The target was the ATP synthase epsilon chain from Cyanobacteriota.

Target sequence: MGLSLKVISPDRTVVDAETDEVILPSTTGQLGILTDHAPLMSALETGVLRYRQNNAWQTVALMGGFVEVEANEAIVLVTQAELGSEIDPTKARVELEAAEKHLATVKLEDRQEMIRAKQNVRRARARVQATTAV

Starting nanobody, numbered sequentially along the chain: EVQLVESGGGLVQPGGSLRLSCAASGGTFDNFRIGWFRQAPGKEREFVAAIRDGREFTAYADSVKGRFTISADNSKNTAYLQMNSLKPEDTAVYYCAKWDRREHLDWGQGTLVTVSS

Computed backbone of the complex, before any changes:
Amino acid sequence: MGLSLKVISPDRTVVDAETDEVILPSTTGQLGILTDHAPLMSALETGVLRYRQNNAWQTVALMGGFVEVEANEAIVLVTQAELGSEIDPTKARVELEAAEKHLATVKLEDRQEMIRAKQNVRRARARVQATTAV
Amino acid sequence: EVQLVESGGGLVQPGGSLRLSCAASGGTFDNFRIGWFRQAPGKEREFVAAIRDGREFTAYADSVKGRFTISADNSKNTAYLQMNSLKPEDTAVYYCAKWDRREHLDWGQGTLVTVSS
């Protein structure tokens, strides 16, 4: 059998699926999880989670969190998550362009807004990337 | 059903320290699984740190690595977040959360940390 993958945000379960491979945006790089992976906890960056189902890759745009792996279960707890298939690619590109334009207007001395604007660009970029099939 | 209560928040100057507690009661624990998230005003809730089975398995967000330490006291069903070298950007409501293998996710009510001179 394969892996049980659950992706959970504070208000809902976004993914509840069986898979044979999960690729995660770990803080140390891409993390691949296969069947019978050793127990693991790892922090996740904003980025794209990929999992394979019926020989096809599915995508999830997610914001930071962590993954716990044990006994062929991968549990991903995140700030936000969206299925790539539910993201409108045209709107996502427009939102990325808007986020990049906003970042360009932020004054360097406004440290709090600079951090927020950069994080918003990372989120928007992940959402665009999640709309792209492998 | 698990109940989670955070405590230890307060006002502290930059460079200072605080220790947060998350006391868990009720439910059945096979393994101790507690995480900390935080939410600054106008921002989304973000991951801070998580622990499972004492110190054997931990994870930290890059923004707090080396400054924050998560720990647990299983005899008291309590997790702790030791926060050192605090910065103004650490200002937030800190929430603890508990998860289990059945995807059951429980949240506490939060405790406020303000880092300001």
């Amino acid at each position: 059998m394969g892996l049980s993958l659950k992706v959970i945000s504070p208000d809902r379960t976004v993914v509840d699926a069986e898979t044979d491979e999960v690729i995660l945006p770990s803080t140390t790089g891409q993390l691949g999880i296969l069947t019978d992976h050793a127990p693991l906890m790892s922090a996740l960056e904003t980025g794209v989670l990929r999992y394979r189902q019926n020989n096809a890759w599915q995508t999830v745009a997610l914001m930071g969190g962590f993954v716990e792996v044990e006994a062929n279960e991968a549990i991903v707890l995140v700030t936000q998550a969206e299925l790539g298939s539910e993201i409108d690619p045209t709107k996502a590109r427009v939102e990325l362009e808007a986020a990049e334009k906003h970042l360009a207007t932020v004054k360097l001395e406004d440290r709090q807004e600079m951090i927020r604007a950069k994080q918003n660009v990372r989120r928007a970029r992940a959402r665009v990337q999640a709309t792209t099939a492998v | 059903e698990v109940q989670l209560v955070e405590s230890g928040g307060g006002l502290v100057q930059p460079g200072g320290s605080l220790r947060l507690s998350c006391a868990a009661s009720g439910g059945t624990f096979d393994n101790f699984r507690i995480g900390w998230f935080r939410q600054a005003p106008g921002k989304e809730r973000e991951f801070v740190a998580a622990i499972r089975d004492g110190r054997e398995f931990t994870a930290y967000a890059d923004s707090v690595k080396g400054r924050f330490t998560i720990s647990a006291d299983n005899s008291k069903n309590t997790a702790y977040l030791q926060m050192n070298s605090l910065k103004p950007e650490d200002t937030a409501v800190y929430y603890c959360a508990k998860w289990d293998r059945r995807e059951h996710l429980d949240w506490g009510q939060g405790t406020l940390v303000t880092v300001s001179s």

All structures and binding outcomes here were predicted by computer, and none was measured.

When R33Y/R101Y was introduced into the starting binder, the first working design, binding was predicted to weaken. R33 in CDR1 had formed salt bridges with target E68 and E70, and R101 in CDR3 with target E73. Y33 lay against target F66, E68 and L77 and hydrogen-bonded to E68, while Y101 only grazed target K6. Removing two positive charges from an acidic surface may have been costly, though neither mutation could be blamed individually.

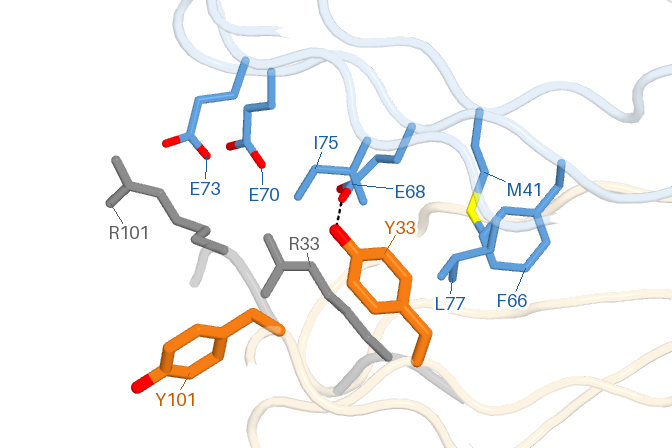
R33Y/R101Y near target F66, E68, E70 and E73, with old side chains in gray, new ones in orange and target residues in blue. Dashes in these pictures mark polar contacts in a single prediction; the discussion ignores those that don't recur across predictions.

The binder was next changed by R52Y/D100T, and what followed was a large impairment of predicted binding. R52 in CDR2 had paired with target E68 and E70, whereas Y52 merely brushed target M41. Binder position 100 scarcely reached target I75 as either residue, so the lost salt bridges were the likelier cause.

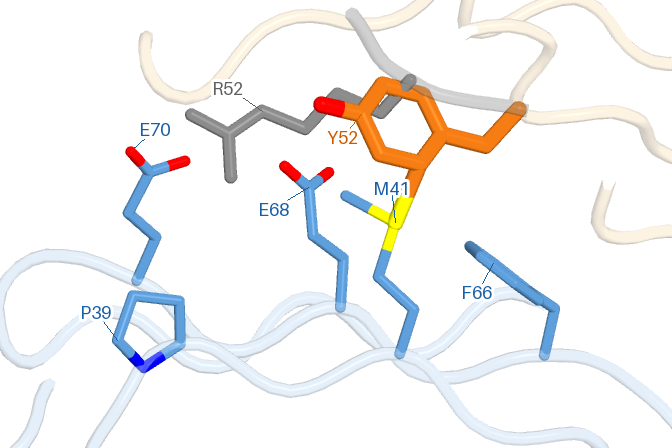
R52Y beside target M41, E68 and E70.

R101F/E103W left the modelled hold on the target much looser than that of the working design. F101 rested against target E70, giving up the arginine's salt bridge to E73. Binder E103 had touched target K6, close to the like-charged D16, while W103 met target I75 and hydrogen-bonded to E73. Framework E44 also lost its hydrogen bond to target Q80. The new aromatic contacts apparently did not repay these losses.

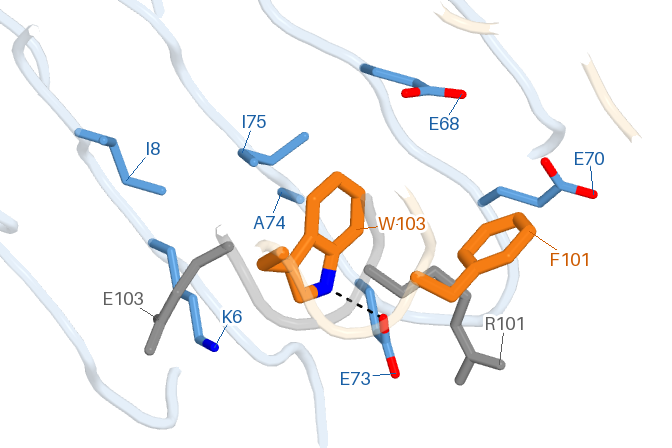
R101F/E103W near target K6, E70, E73 and I75.

When R52T was introduced alone, binding was predicted to weaken. The short, neutral threonine touched target M41 and E68 but could not replace the salt bridges to E68 and E70. This mutant isolated the value of binder R52 and suggested that its charge and reach mattered.

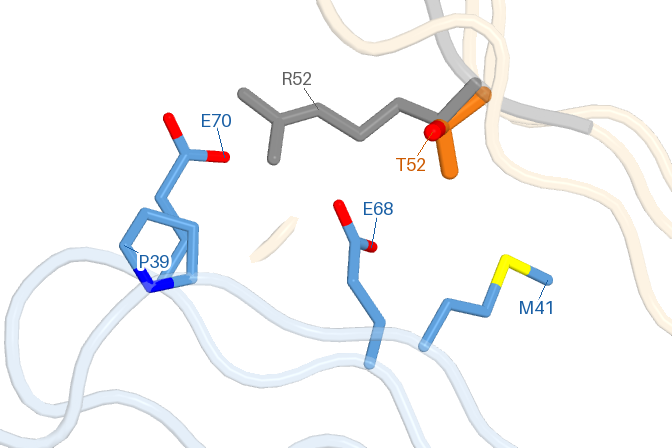
R52T beside target M41, E68 and E70.

The binder was changed by R33I/E56G, and predicted binding was enhanced. I33 gave up the salt bridges to target E68 and E70 but nestled against M41, F66 and E68. Position 56 in CDR2 made no lasting contact as either residue, yet neighboring R55 gained a salt bridge to target E70. Better hydrophobic packing, removal of a negative charge near an acidic patch, or both could have helped. This mutant became the working design.

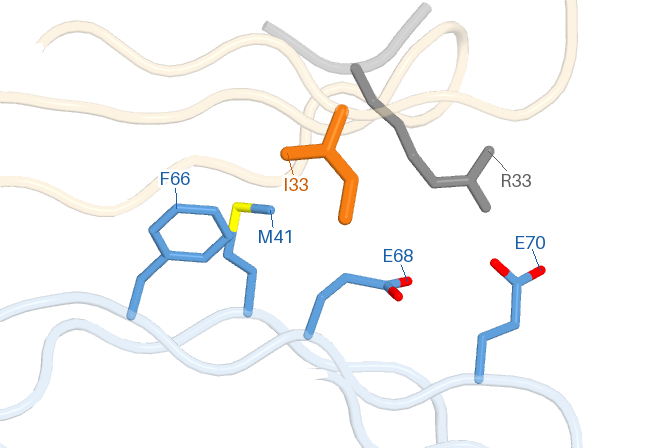
R33I among target M41, F66, E68 and E70.

E103S left the modelled hold as it was. The CDR3 glutamate had leaned on target K6, and serine hardly reached it, so that contact seemed to contribute little. The mutation was not kept.

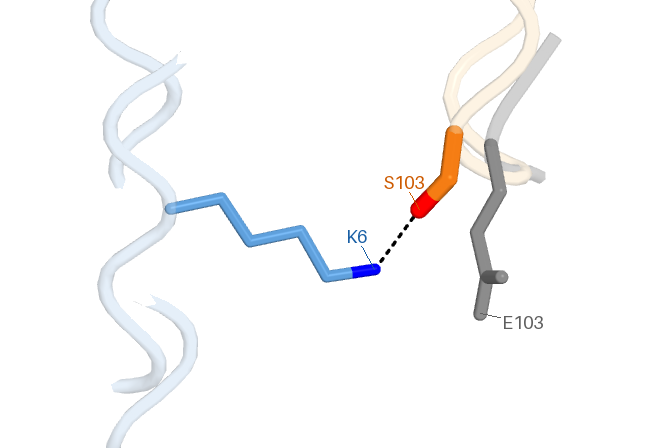
E103S beside target K6.

When R101W was introduced, binding was predicted to stay about the same. In the working design, R101 formed salt bridges with target E68 and E73 and touched I75. W101 lay against E73 instead, and framework E44 gained a salt bridge to target R123. These gains may have offset the lost charge, showing that arginine was not indispensable here, although it was retained.

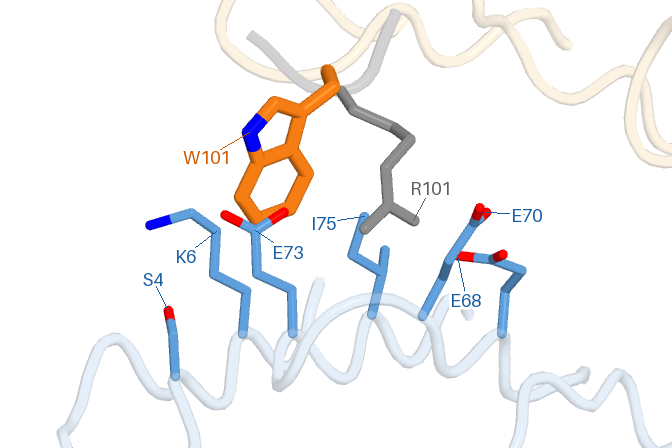
R101W near target E68, E73 and I75.

The binder was changed by A59S/R101T, and a large impairment of predicted binding followed. A59 in CDR2 had fitted against target M41, S42 and A43, which the more polar serine only skimmed. T101 kept none of the arginine's contacts, and binder I33 and A50 both lost target M41. Unlike tryptophan, threonine was perhaps too short to compensate at 101, but the two mutations were not separated.

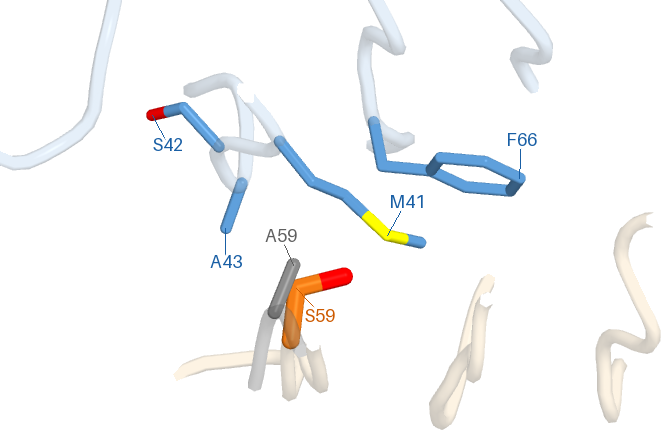
A59S beside target M41, S42 and A43.

A50Y/T58S, both in CDR2, left the modelled hold much looser. A50 had sat against target M41 and F66. Y50 contacted G65 and F66 and hydrogen-bonded to the F66 backbone, but the binder shifted, and its I33 lost target M41 and E68. S58 dropped threonine's faint contact with M41. The shift suggested that tyrosine was too bulky for the space alanine had occupied.

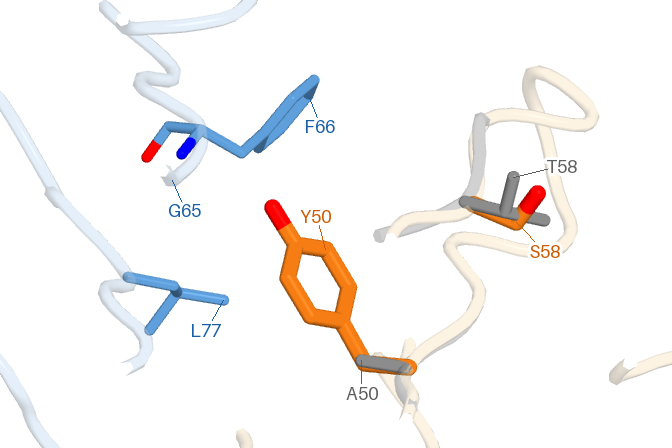
A50Y/T58S near target G65, F66 and L77, with the old binder laid onto the new pose.

When I33F/R52E was introduced, binding was predicted to weaken. F33 kept target F66 and E68 and exchanged M41 for I75. E52 placed a negative charge beside target E68 and E70, where arginine had made salt bridges. Repulsion was a plausible explanation, consistent with the other replacements of R52, and the effect of F33 remained unresolved.

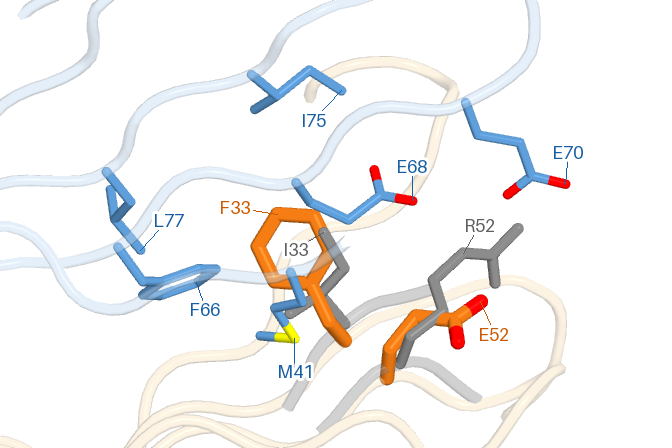
I33F/R52E near target F66, E68, E70 and I75.

The binder was changed by W99E/R101S in CDR3, and predicted binding was greatly impaired. W99 had covered target I8 and I75, whereas E99 touched only L77. S101 lost the salt bridges to target E68 and E73 and found no stable partner. Together the mutations put an acid on a hydrophobic patch and removed a base from an acidic one, and either could have hurt.

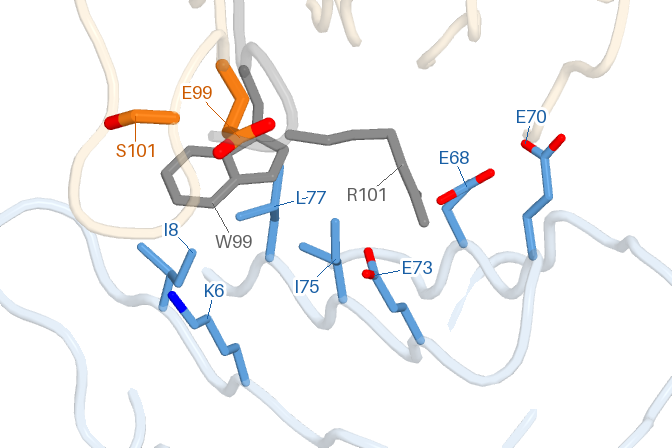
W99E/R101S near target I8, E68, E73, I75 and L77.

W99Q left the modelled hold unchanged. Glutamine kept the contact with target I8 while losing I75. The large aromatic ring was therefore dispensable in this setting, which suggested that its loss alone did not explain the previous mutant. W99 stayed in the working design.

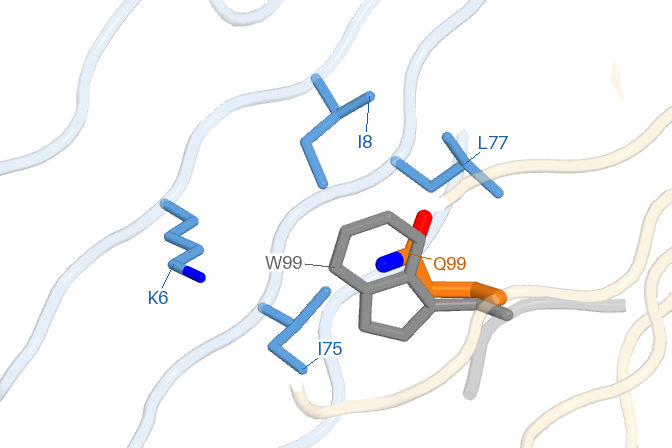
W99Q beside target I8 and I75.

When F57R was introduced into CDR2, binding was predicted to improve. Phenylalanine had contacted only target P39. Arginine lay along P39, L40 and M41 and formed salt bridges with E68 and E70. Its long aliphatic stem and charged tip seemed well suited to this boundary between hydrophobic and acidic surface, even though binder R101 lost target E68 and I75. F57R was carried forward.

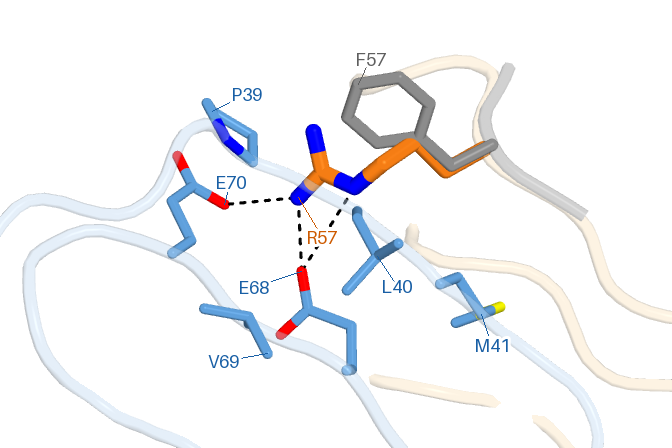
F57R near target P39, L40, M41, E68 and E70.

The binder was changed by A50Q/W99L, and predicted binding was severely impaired. A50 had contacted target M41 and F66, and W99 had covered I8, I75 and L77. The mutant could not be placed reliably on the target, so no new contacts could explain the result. Since position 99 had tolerated glutamine, crowding at 50 was a reasonable but unproven suspicion.

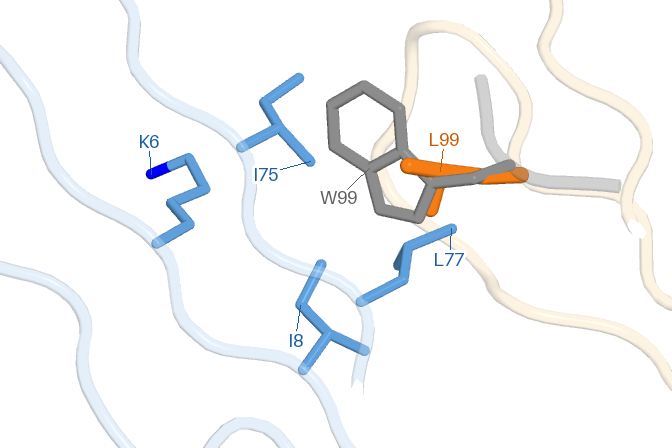
W99L near target I8, I75 and L77.

L105Q left the modelled hold about where it had been. The CDR3 leucine had rested on target L77, while glutamine touched P10 and hydrogen-bonded to the S9 backbone. Elsewhere, binder A50 lost target M41 and R52 lost its salt bridge to E70. Gains and losses seemed to balance, and leucine was kept.

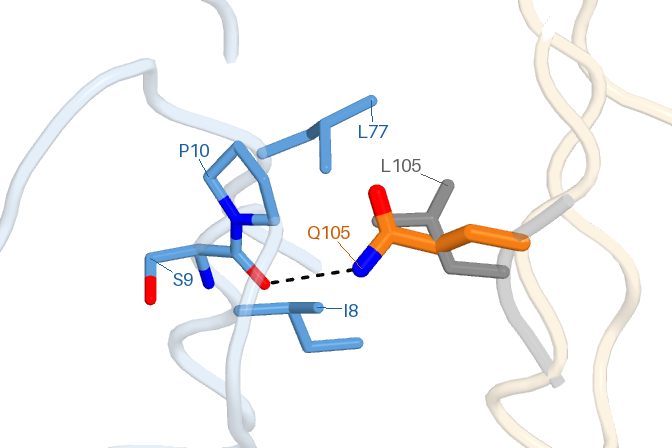
L105Q near target S9, P10 and L77.

When A50V/L105S was introduced, binding was predicted to weaken. V50 touched target M41 and F66 just as alanine had, but S105 lost L77 without gaining anything. Binder R52 also lost its salt bridge to target E70, and R57 slipped off P39. Valine's extra bulk may have disturbed CDR2, or serine may have been too short to substitute as glutamine had.

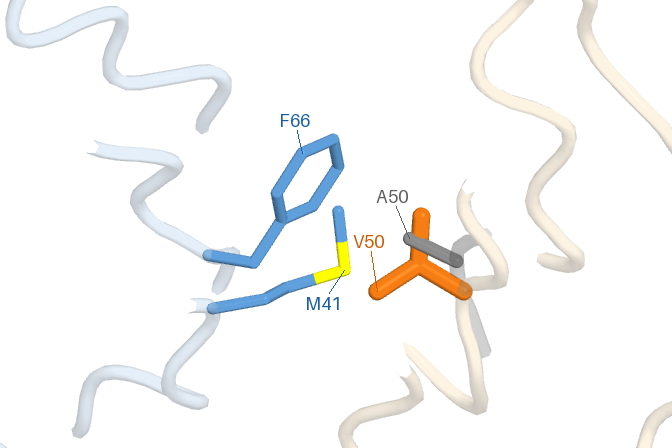
A50V beside target M41 and F66.

The binder was changed by T58I/A59F, and what followed was a large impairment of predicted binding. I58, like threonine, only grazed target M41, and F59 met the same M41, S42 and A43 as alanine. However, binder F47 lost target G65, A50 lost M41, and E44 lost its hydrogen bond to Q80. New contacts with target T13, I115 and Q119 did not compensate. The phenyl ring may have wedged the central surfaces apart.

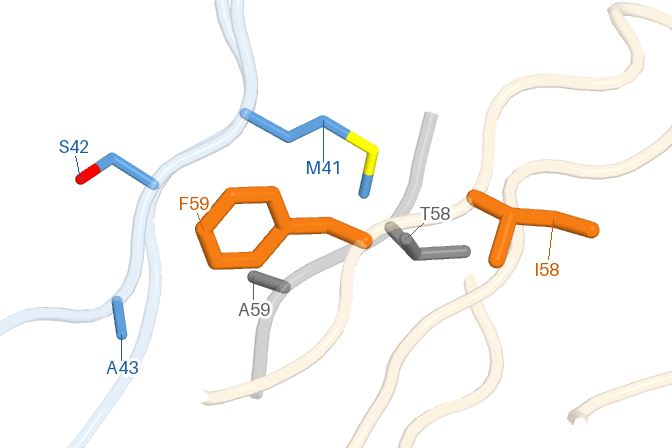
T58I/A59F beside target M41, S42 and A43.

F32L/H104G left the modelled hold tighter, and both mutations were kept. Neither position, in CDR1 and CDR3 respectively, touched the target consistently before or after. Binder I33 gained target I75, F37 gained L77 and L105 gained I8, while E103 lost its salt bridge to K6. Direct contacts did not explain the result, but the smaller side chains may have let the loops settle closer to the hydrophobic surface.

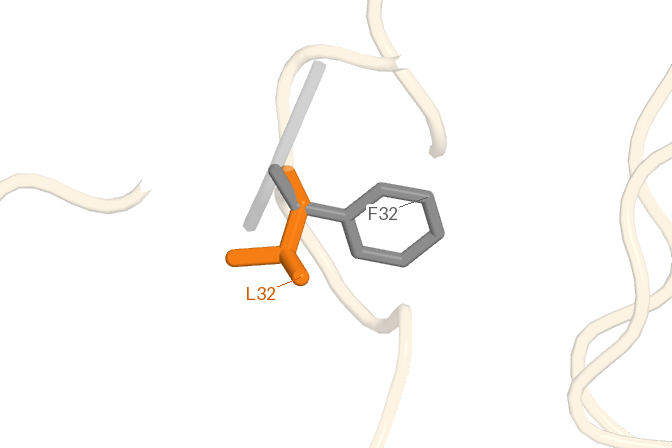
F32L, with no target residue close enough to be drawn.

That mutant was the best design overall. It carried F32L/R33I/E56G/F57R/H104G and was predicted to bind far better than the starting nanobody, with a confidently modelled interface.

Final sequence: EVQLVESGGGLVQPGGSLRLSCAASGGTFDNLIIGWFRQAPGKEREFVAAIRDGRGRTAYADSVKGRFTISADNSKNTAYLQMNSLKPEDTAVYYCAKWDRREGLDWGQGTLVTVSS

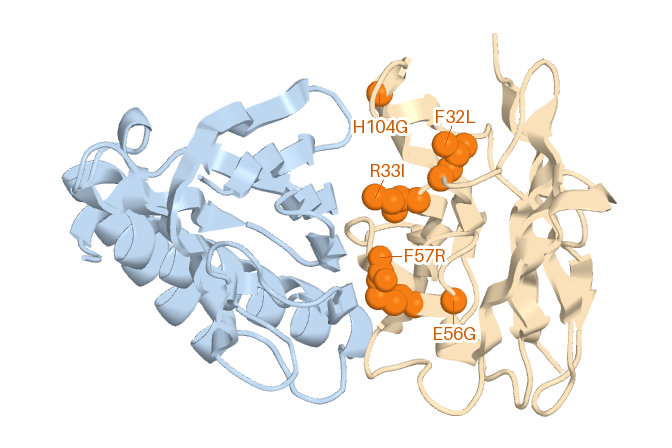
The final complex, with the target in pale blue, the binder in pale orange and side chains that differ from the start as orange spheres.

The predictions favored a binder that covered the target's hydrophobic strands and brought positive charge to the glutamates beside them. Arginines at binder 52 and 57 paired with target E68 and E70 and had the clearest support from single mutations, with R55 adding a bridge to E70. Binder I33, F37, F47 and A50 surrounded target F66, while W99, L105 and W107 covered the patch formed by target I8, P10, I75 and L77. Long side chains seemed to suffice in CDR3, where arginine or tryptophan served at 101, tryptophan or glutamine at 99, and leucine or glutamine at 105.

The predictions also favored keeping alanine at binder 50 and 59, against target M41 and its neighbors, and using smaller residues at 32 and 104 and glycine at 56, although all these positions were changed only in double mutants. They argued against neutral or acidic replacements for R52 and, less certainly, against bulk at 50 or 59, an acid at 99 and short polar side chains at 101 or 105.